Student: The target is a response regulator transcription factor from Streptomyces, possibly just one domain of it: MDHPPVIDEVELRILRLLCEGLGEAAIGRRVGLGHRTVQRRMRNLMTRWQVSGRVALGARAQELGLLSASGKG

The starting binder is a nanobody, numbered sequentially along its chain like the target: EVQLVESGGGLVQAGGSLRLSCAASGFTATIKVTYWYRQAPGKEREWVAAIYGGGITSYADSVKGRFTISRDNSKNTVYLQMNSLKPEDTAVYYCNVLTLDDGGEADTYWGQGTQVTVSS

Computed backbone of the complex, before any changes:
Amino acid sequence: MDHPPVIDEVELRILRLLCEGLGEAAIGRRVGLGHRTVQRRMRNLMTRWQVSGRVALGARAQELGLLSASGKG
Amino acid sequence: EVQLVESGGGLVQAGGSLRLSCAASGFTATIKVTYWYRQAPGKEREWVAAIYGGGITSYADSVKGRFTISRDNSKNTVYLQMNSLKPEDTAVYYCNVLTLDDGGEADTYWGQGTQVTVSS
Repeated sequence: MDHPPVIDEVELRILRLLCEGLGEAAIGRRVGLGHRTVQRRMRNLMTRWQVSGRVALGARAQELGLLSASGKG
Repeated sequence: EVQLVESGGGLVQAGGSLRLSCAASGFTATIKVTYWYRQAPGKEREWVAAIYGGGITSYADSVKGRFTISRDNSKNTVYLQMNSLKPEDTAVYYCNVLTLDDGGEADTYWGQGTQVTVSS
């Protein structure tokens, strides 16, 4: 299995909010970025993690335990 | 006070082994991933290994089969076991953690580094 090597703190915040159901514009407002920047960061992460689409991206983040292993509600 | 402290570096002959430690203290947010990086003189810092909050590990191709990353949650410490060391492994090794708190704030933290020197 080929895992992408690195994410940063901005990408982790984006992943958290994506999995809470926010759209890219709303994510941008919460993290202080333009929605185009959010889109670019998400596309780059999809490439690094070799996944396509928002659902696959969220599923990979959950698989890695990045979002909330103890707080899965 | 948040701290990451690397230790375990030193001088070792080619073919030898070292175990690096990255001890975390003072964190209130949850550590979601710990990375090891290294930087050789005159080169850019490069990623070496990762251990994710779920226990999944990942390695750079140059160290696969020789290095193992592991975690001891009781000591809040991540290790990098380095076997079959080569002169090209000579570098300062850094740990790097990515945290997420309950409010959704994420941060990144770096240790000060530990020197590994592999002689022929």

Tutor: Every structure and effect on binding here is a computed estimate, presumably reasonable but never measured.

Student: What does G104D do in the binder's CDR3?

Tutor: It ranks better and becomes the reference. Gly104 only grazes the target's Arg13 and Arg16. Asp104 forms salt bridges with target Arg13 and Arg30, makes a backbone hydrogen bond to Arg13 and rests against Leu17. A negative charge probably suits this arginine-rich patch.

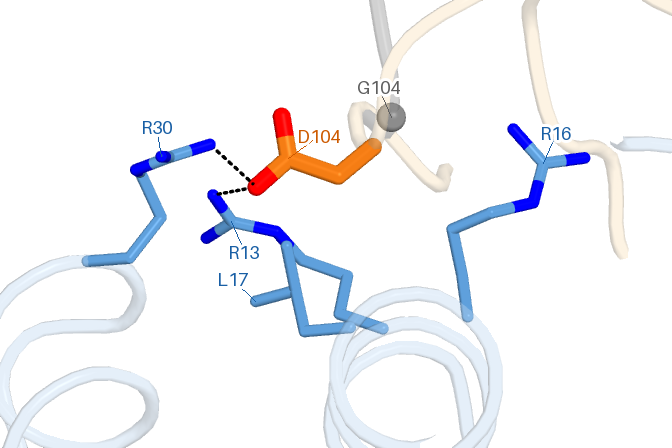
G104D beside target Arg13, Arg16, Leu17 and Arg30, with the old residue gray, the new one orange and the target's residues blue. Throughout, dashed lines are the polar contacts of just the one model drawn; the text follows the consensus of the predictions, so the two can differ.

Student: What about Y35G in CDR1, together with D104G?

Tutor: That variant ranks worse. Binder Tyr35 lies against target Val6 and hydrogen-bonds to the Ile7 backbone, while glycine keeps no lasting contact. Restoring Gly104 also gives up the salt bridges, so both replacements may contribute.

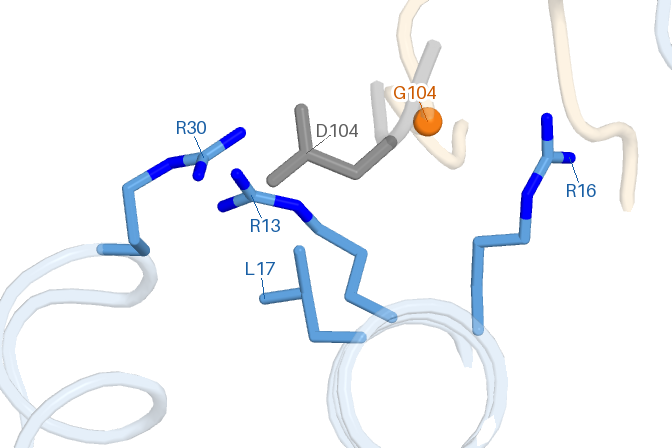
D104G with target Arg13, Arg16, Leu17 and Arg30.

Student: And Y35W with Y52F and Y59D in CDR2?

Tutor: The calculation strongly disfavors them and cannot place the binder reliably. In the reference, binder Tyr35 holds target Val6 and Ile7, Tyr52 lies on Leu64 and Leu66, and Tyr59 has no stable contact. Disturbing both contacting tyrosines is a plausible cause, but there is no trustworthy pose to check.

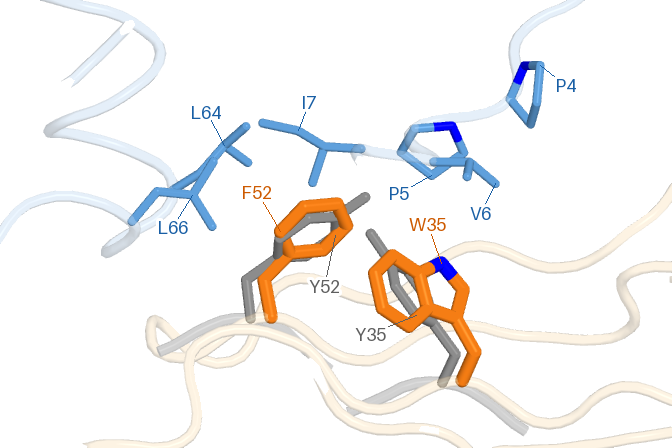
Y52F and Y35W among target Pro5, Val6, Ile7, Leu64 and Leu66.

Student: How do L98I, D101V and G103L fare in CDR3?

Tutor: They rank worse. Binder Leu98 touches target Ile7, Asp8, Glu9 and Leu12, but isoleucine, which branches nearer the backbone, keeps only Asp8 and Glu9. Leu103 gains packing on target Arg16, Leu17 and Glu20, yet the backbone hydrogen bonds from binder positions 101 to 103 to Arg16 disappear. The new packing apparently does not make up for the losses.

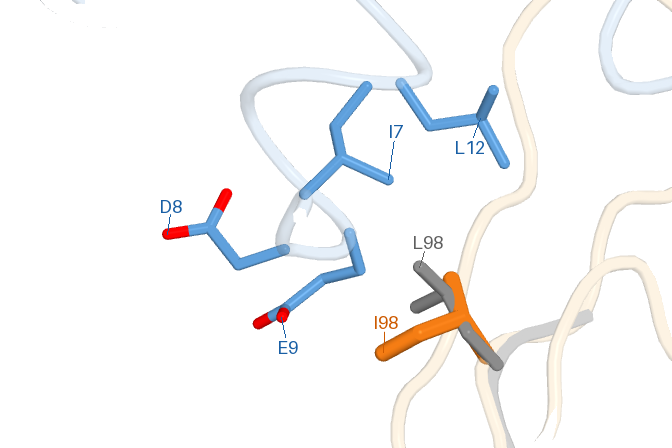
L98I against target Ile7, Asp8, Glu9 and Leu12.

Student: What happens with K32R in CDR1 and G54S in CDR2?

Tutor: The pair is favored and becomes the reference, which still carries Asp104. Like lysine, binder Arg32 lies on target Leu12 and Leu66, near the like-charged Arg16, but it adds a hydrogen bond to the Ser68 backbone. Binder Ser54 keeps glycine's main-chain bond to target Leu64, adds packing there, and hydrogen-bonds to the backbones of Glu63 and Leu64. Either replacement, or both, could explain the gain.

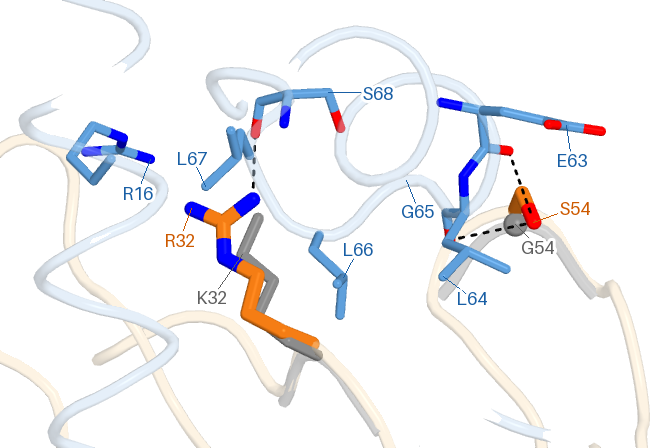
K32R and G54S near target Arg16, Glu63, Leu64, Leu66 and Ser68.

Student: How about G53L and S58D in CDR2?

Tutor: This variant ranks far worse. Binder Gly53's main-chain bond to target Leu64 gives way to leucine packing on Gly65, and Asp58 loses serine's contact with target Pro4. The pose shifts, costing binder Arg32 its hold on Leu12 and Ser68, and Asp101 its bond to Arg16. The harm seems to spread beyond the edited loop.

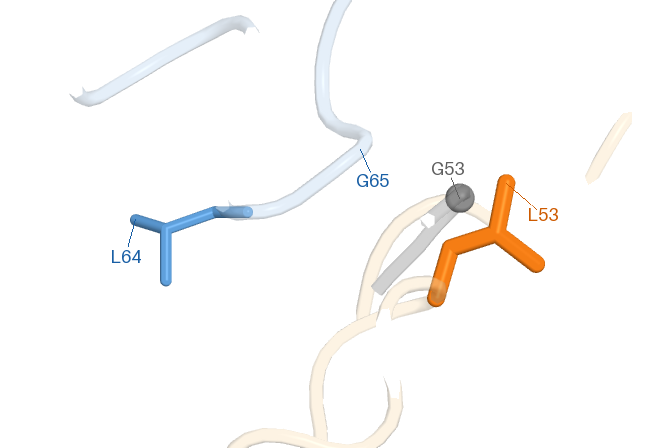
G53L next to target Leu64 and Gly65.

Student: And T30I, I56Q and D107S, one in each CDR?

Tutor: They are predicted to be tolerated, ranking about the same, so the reference stays. Binder positions 30 and 107 have little or no contact either way. Ile56 lies on target Glu63 and Leu64; glutamine keeps Leu64 and hydrogen-bonds to the Glu63 backbone, while binder Ser54 loses its own bond there. That may be an even exchange.

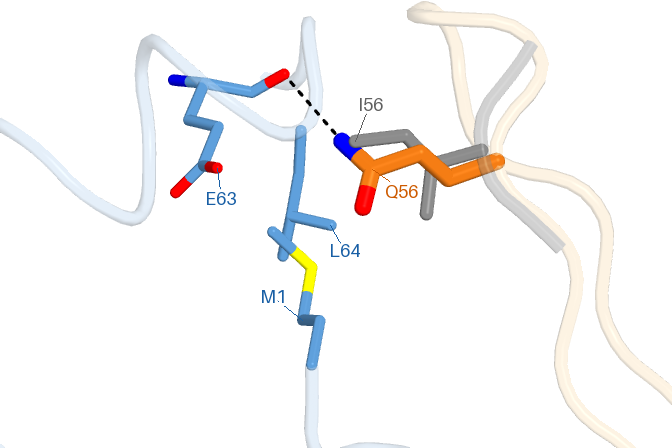
I56Q with target Met1, Glu63 and Leu64.

Student: What if G53L, I56Q and S58D are combined?

Tutor: The combination ranks better, and all three enter the reference. Binder Leu53 again rests on target Gly65, Asp58 only skims Pro5, and Ser54 gives up its bond to Glu63. Gln56 bonds to that backbone and packs on Leu64, but now also hydrogen-bonds to target Arg60. Only Gln56 separates this variant from the strongly disfavored G53L and S58D pair, so it makes the difference in this setting, perhaps by steadying CDR2. A replacement's value can depend on its neighbors.

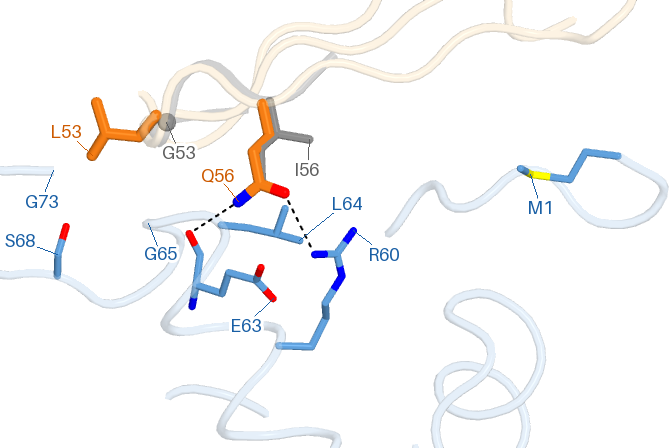
I56Q and G53L near target Arg60, Glu63, Leu64 and Gly65.

Student: What does Y52F do alone?

Tutor: It ranks worse. In this reference, binder Tyr52 hydrogen-bonds to the target's Pro5 backbone while lying on Leu64 and Leu66. Phenylalanine touches all three but cannot make the bond, which suggests that the hydroxyl matters.

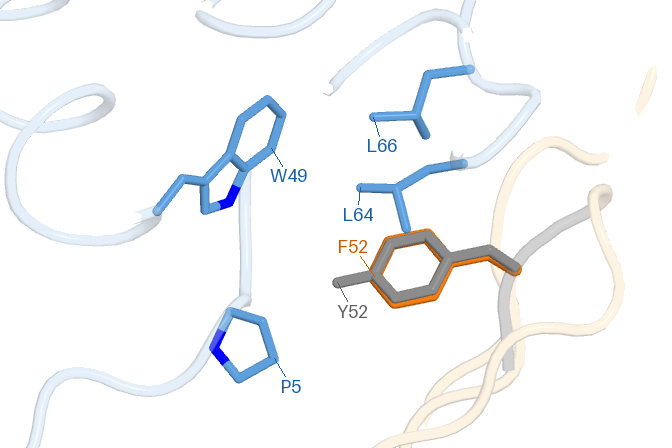
Y52F among target Pro5, Trp49, Leu64 and Leu66.

Student: What about R32P with D104V?

Tutor: They are predicted to be very damaging. Binder Pro32 keeps target Leu66 but loses Leu12 and the Ser68 bond. Val104 retains the backbone bond to target Arg13 and lies against Arg16 and Leu17, but without a charge it forms no salt bridges. The two effects cannot be separated here.

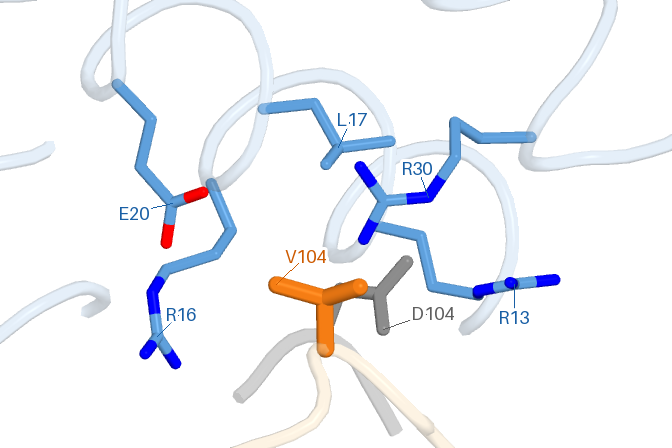
D104V beside target Arg13, Arg16, Leu17 and Arg30.

Student: And D104V with R32A and S54G?

Tutor: That ranks far worse too. Binder Ala32 scarcely reaches target Leu66, and Gly54 keeps only its main-chain bond to Leu64. Val104 trades aspartate's polar contacts for packing on target Arg16, Leu17 and Glu20. Binder Glu105 picks up a salt bridge with Arg13, apparently too little to compensate, and Gln56 loses target Arg60.

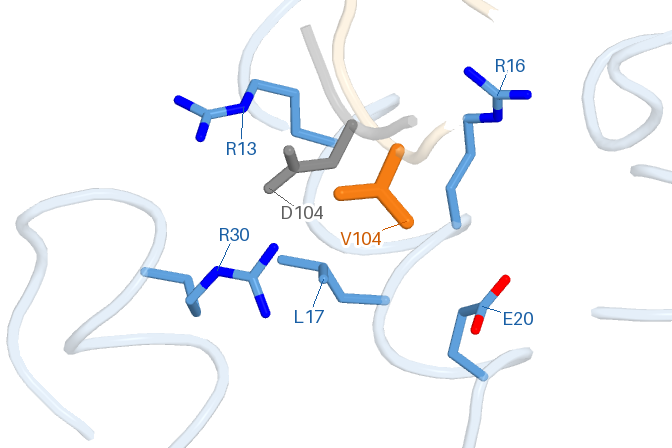
D104V with target Arg13, Arg16, Leu17, Glu20 and Arg30.

Student: How does L98Y fare?

Tutor: The calculation strongly disfavors it. Binder Tyr98 still touches target Ile7, Asp8 and Glu9 but misses Leu12, and binder Thr108 comes off Glu9. Isoleucine also missed Leu12, so leucine's particular shape probably fits this spot better than either a branch near the backbone or a bulky ring.

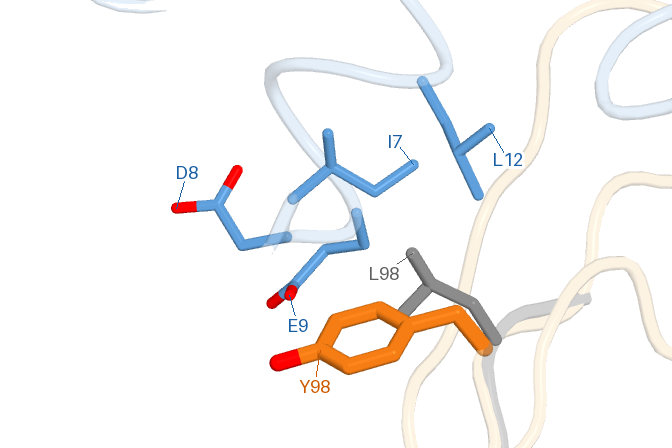
L98Y against target Ile7, Asp8, Glu9 and Leu12.

Student: What about Y52D?

Tutor: It ranks far worse, with no dependable pose. Aspartate removes the binder ring that covers target Leu64 and Leu66 and is probably too short to bond with Pro5. A charge beside those leucines would also be costly to bury, though that is an inference.

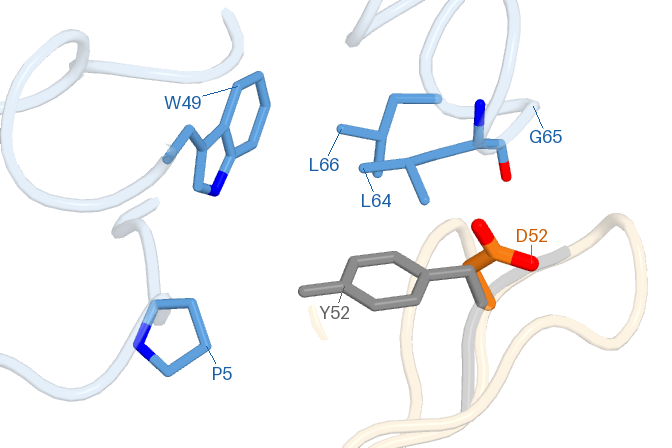
Y52D laid onto the reference's pose, near target Pro5, Trp49, Leu64 and Leu66.

Student: What do D102Y and A106N do in CDR3?

Tutor: Together they are predicted to be highly damaging. Binder Asp102 has a backbone bond to target Arg16 and a hydrogen bond to Ser70, whereas tyrosine merely brushes Gly73. Ala106 sits against target Glu9, Leu12 and Arg13; asparagine adds a bond to the Glu9 backbone but loses Arg13. Binder Arg32 also leaves Leu12 and Ser68, bonding to the Gly65 backbone instead.

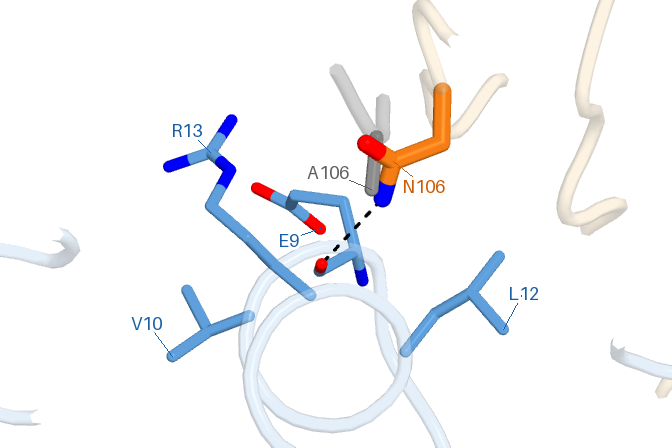
A106N with target Glu9, Val10, Leu12 and Arg13.

Student: And Y52W with S54D?

Tutor: This variant ranks far worse, and its placement is too uncertain to read contacts from. Tryptophan lacks the hydroxyl that binder Tyr52 offers target Pro5, and may be too large. Aspartate cannot donate a side-chain hydrogen bond to the Leu64 backbone as binder Ser54 can. Either might be responsible.

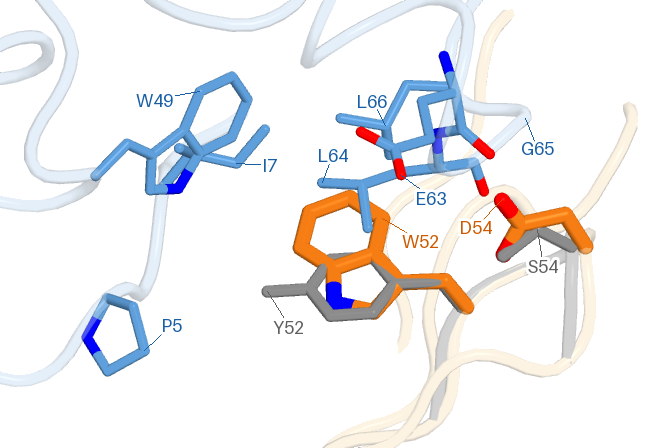
Y52W and S54D laid onto the reference's pose, near target Pro5, Glu63, Leu64 and Leu66.

Student: How about D102V, G103E and A106T?

Tutor: They are heavily disfavored. Binder Val102 loses target Arg16 and Ser70. Glu103 hardly meets Arg16 despite its opposite charge, and glycine's backbone bond there is gone. Thr106 keeps alanine's partners, but binder Arg32 again abandons target Leu12 and Ser68, this time for the backbones of Gly65 and Leu67.

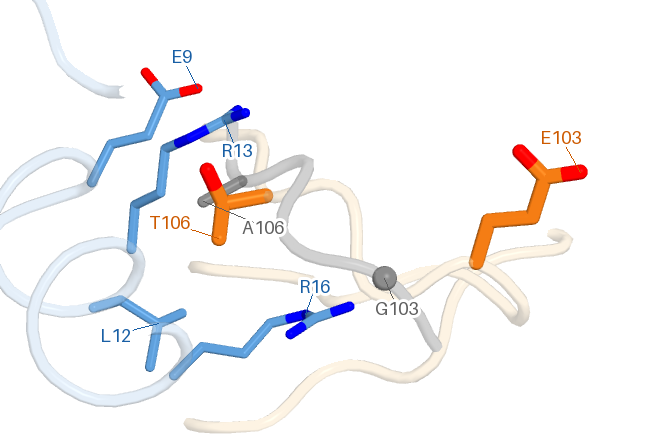
A106T and G103E beside target Glu9, Leu12, Arg13 and Arg16.

Student: What does A106Q do by itself?

Tutor: It ranks far worse. Binder Gln106 gains hydrogen bonds to target Arg16 and the Glu9 backbone, but loses Arg13, and binder Arg32 once more moves off Leu12 and Ser68. That movement accompanies asparagine, threonine and glutamine alike, suggesting that anything larger than alanine here disturbs the neighboring fit. Extra hydrogen bonds do not guarantee a better rank.

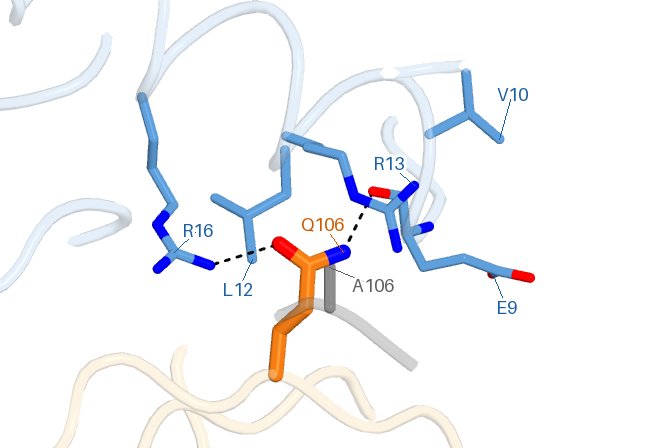
A106Q with target Glu9, Leu12, Arg13 and Arg16.

Student: And Y35F?

Tutor: A large drop in rank follows. Binder Phe35 lies on target Val6 and Ile7 but lacks the hydroxyl that bonds to the Ile7 backbone. Binder Gln56 also loses target Arg60. With the glycine and tryptophan variants also disfavored, tyrosine's ring and hydroxyl together seem to matter.

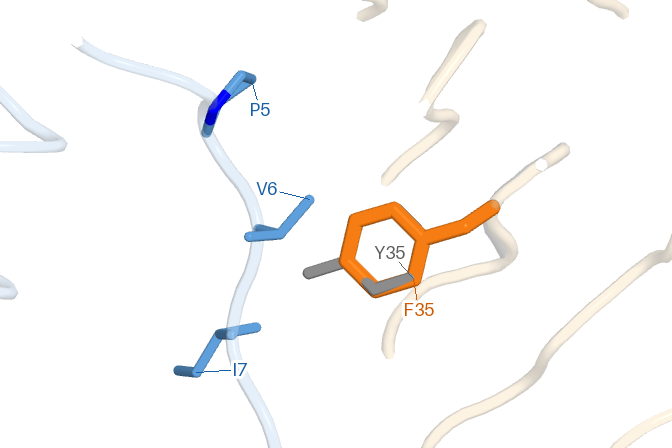
Y35F next to target Pro5, Val6 and Ile7.

Student: Which design comes out best overall?

Tutor: The one carrying K32R, G53L, G54S, I56Q, S58D and G104D. It ranks far better than the start and has a confidently predicted interface. Its sequence is: EVQLVESGGGLVQAGGSLRLSCAASGFTATIRVTYWYRQAPGKEREWVAAIYLSGQTDYADSVKGRFTISRDNSKNTVYLQMNSLKPEDTAVYYCNVLTLDDGDEADTYWGQGTQVTVSS

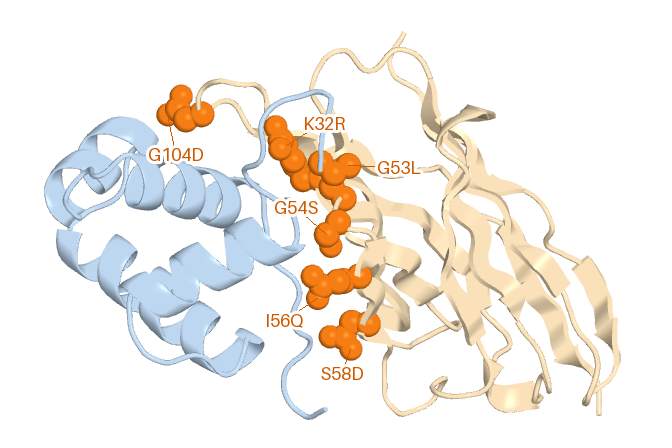
The whole final complex, with the target pale blue, the binder pale orange and the side chains that differ from the start as orange spheres.

Student: So what does this target want from a binder?

Tutor: The predictions favor tyrosines at binder positions 35 and 52, with rings on target Val6, Leu64 and Leu66 and hydroxyls bonded to the Ile7 and Pro5 backbones. Around target Leu12, they favor leucine at 98, a small alanine at 106, and arginine at 32, which also reaches Ser68.

The target's arginine patch suits a negative charge at binder position 104, facing Arg13 and Arg30, with the backbone of Asp101, Asp102 and Gly103 bonded to Arg16. Near target Arg60, Glu63 and Leu64, the calculation favors hydrogen-bond donors, Ser54 and Gln56, and it favors binder Leu53 and Asp58 only alongside Gln56.

The predictions argue against removing either tyrosine hydroxyl, putting a charge at 52, enlarging 98 or 106, or trading the polar contacts of the CDR3 tip for hydrophobic packing.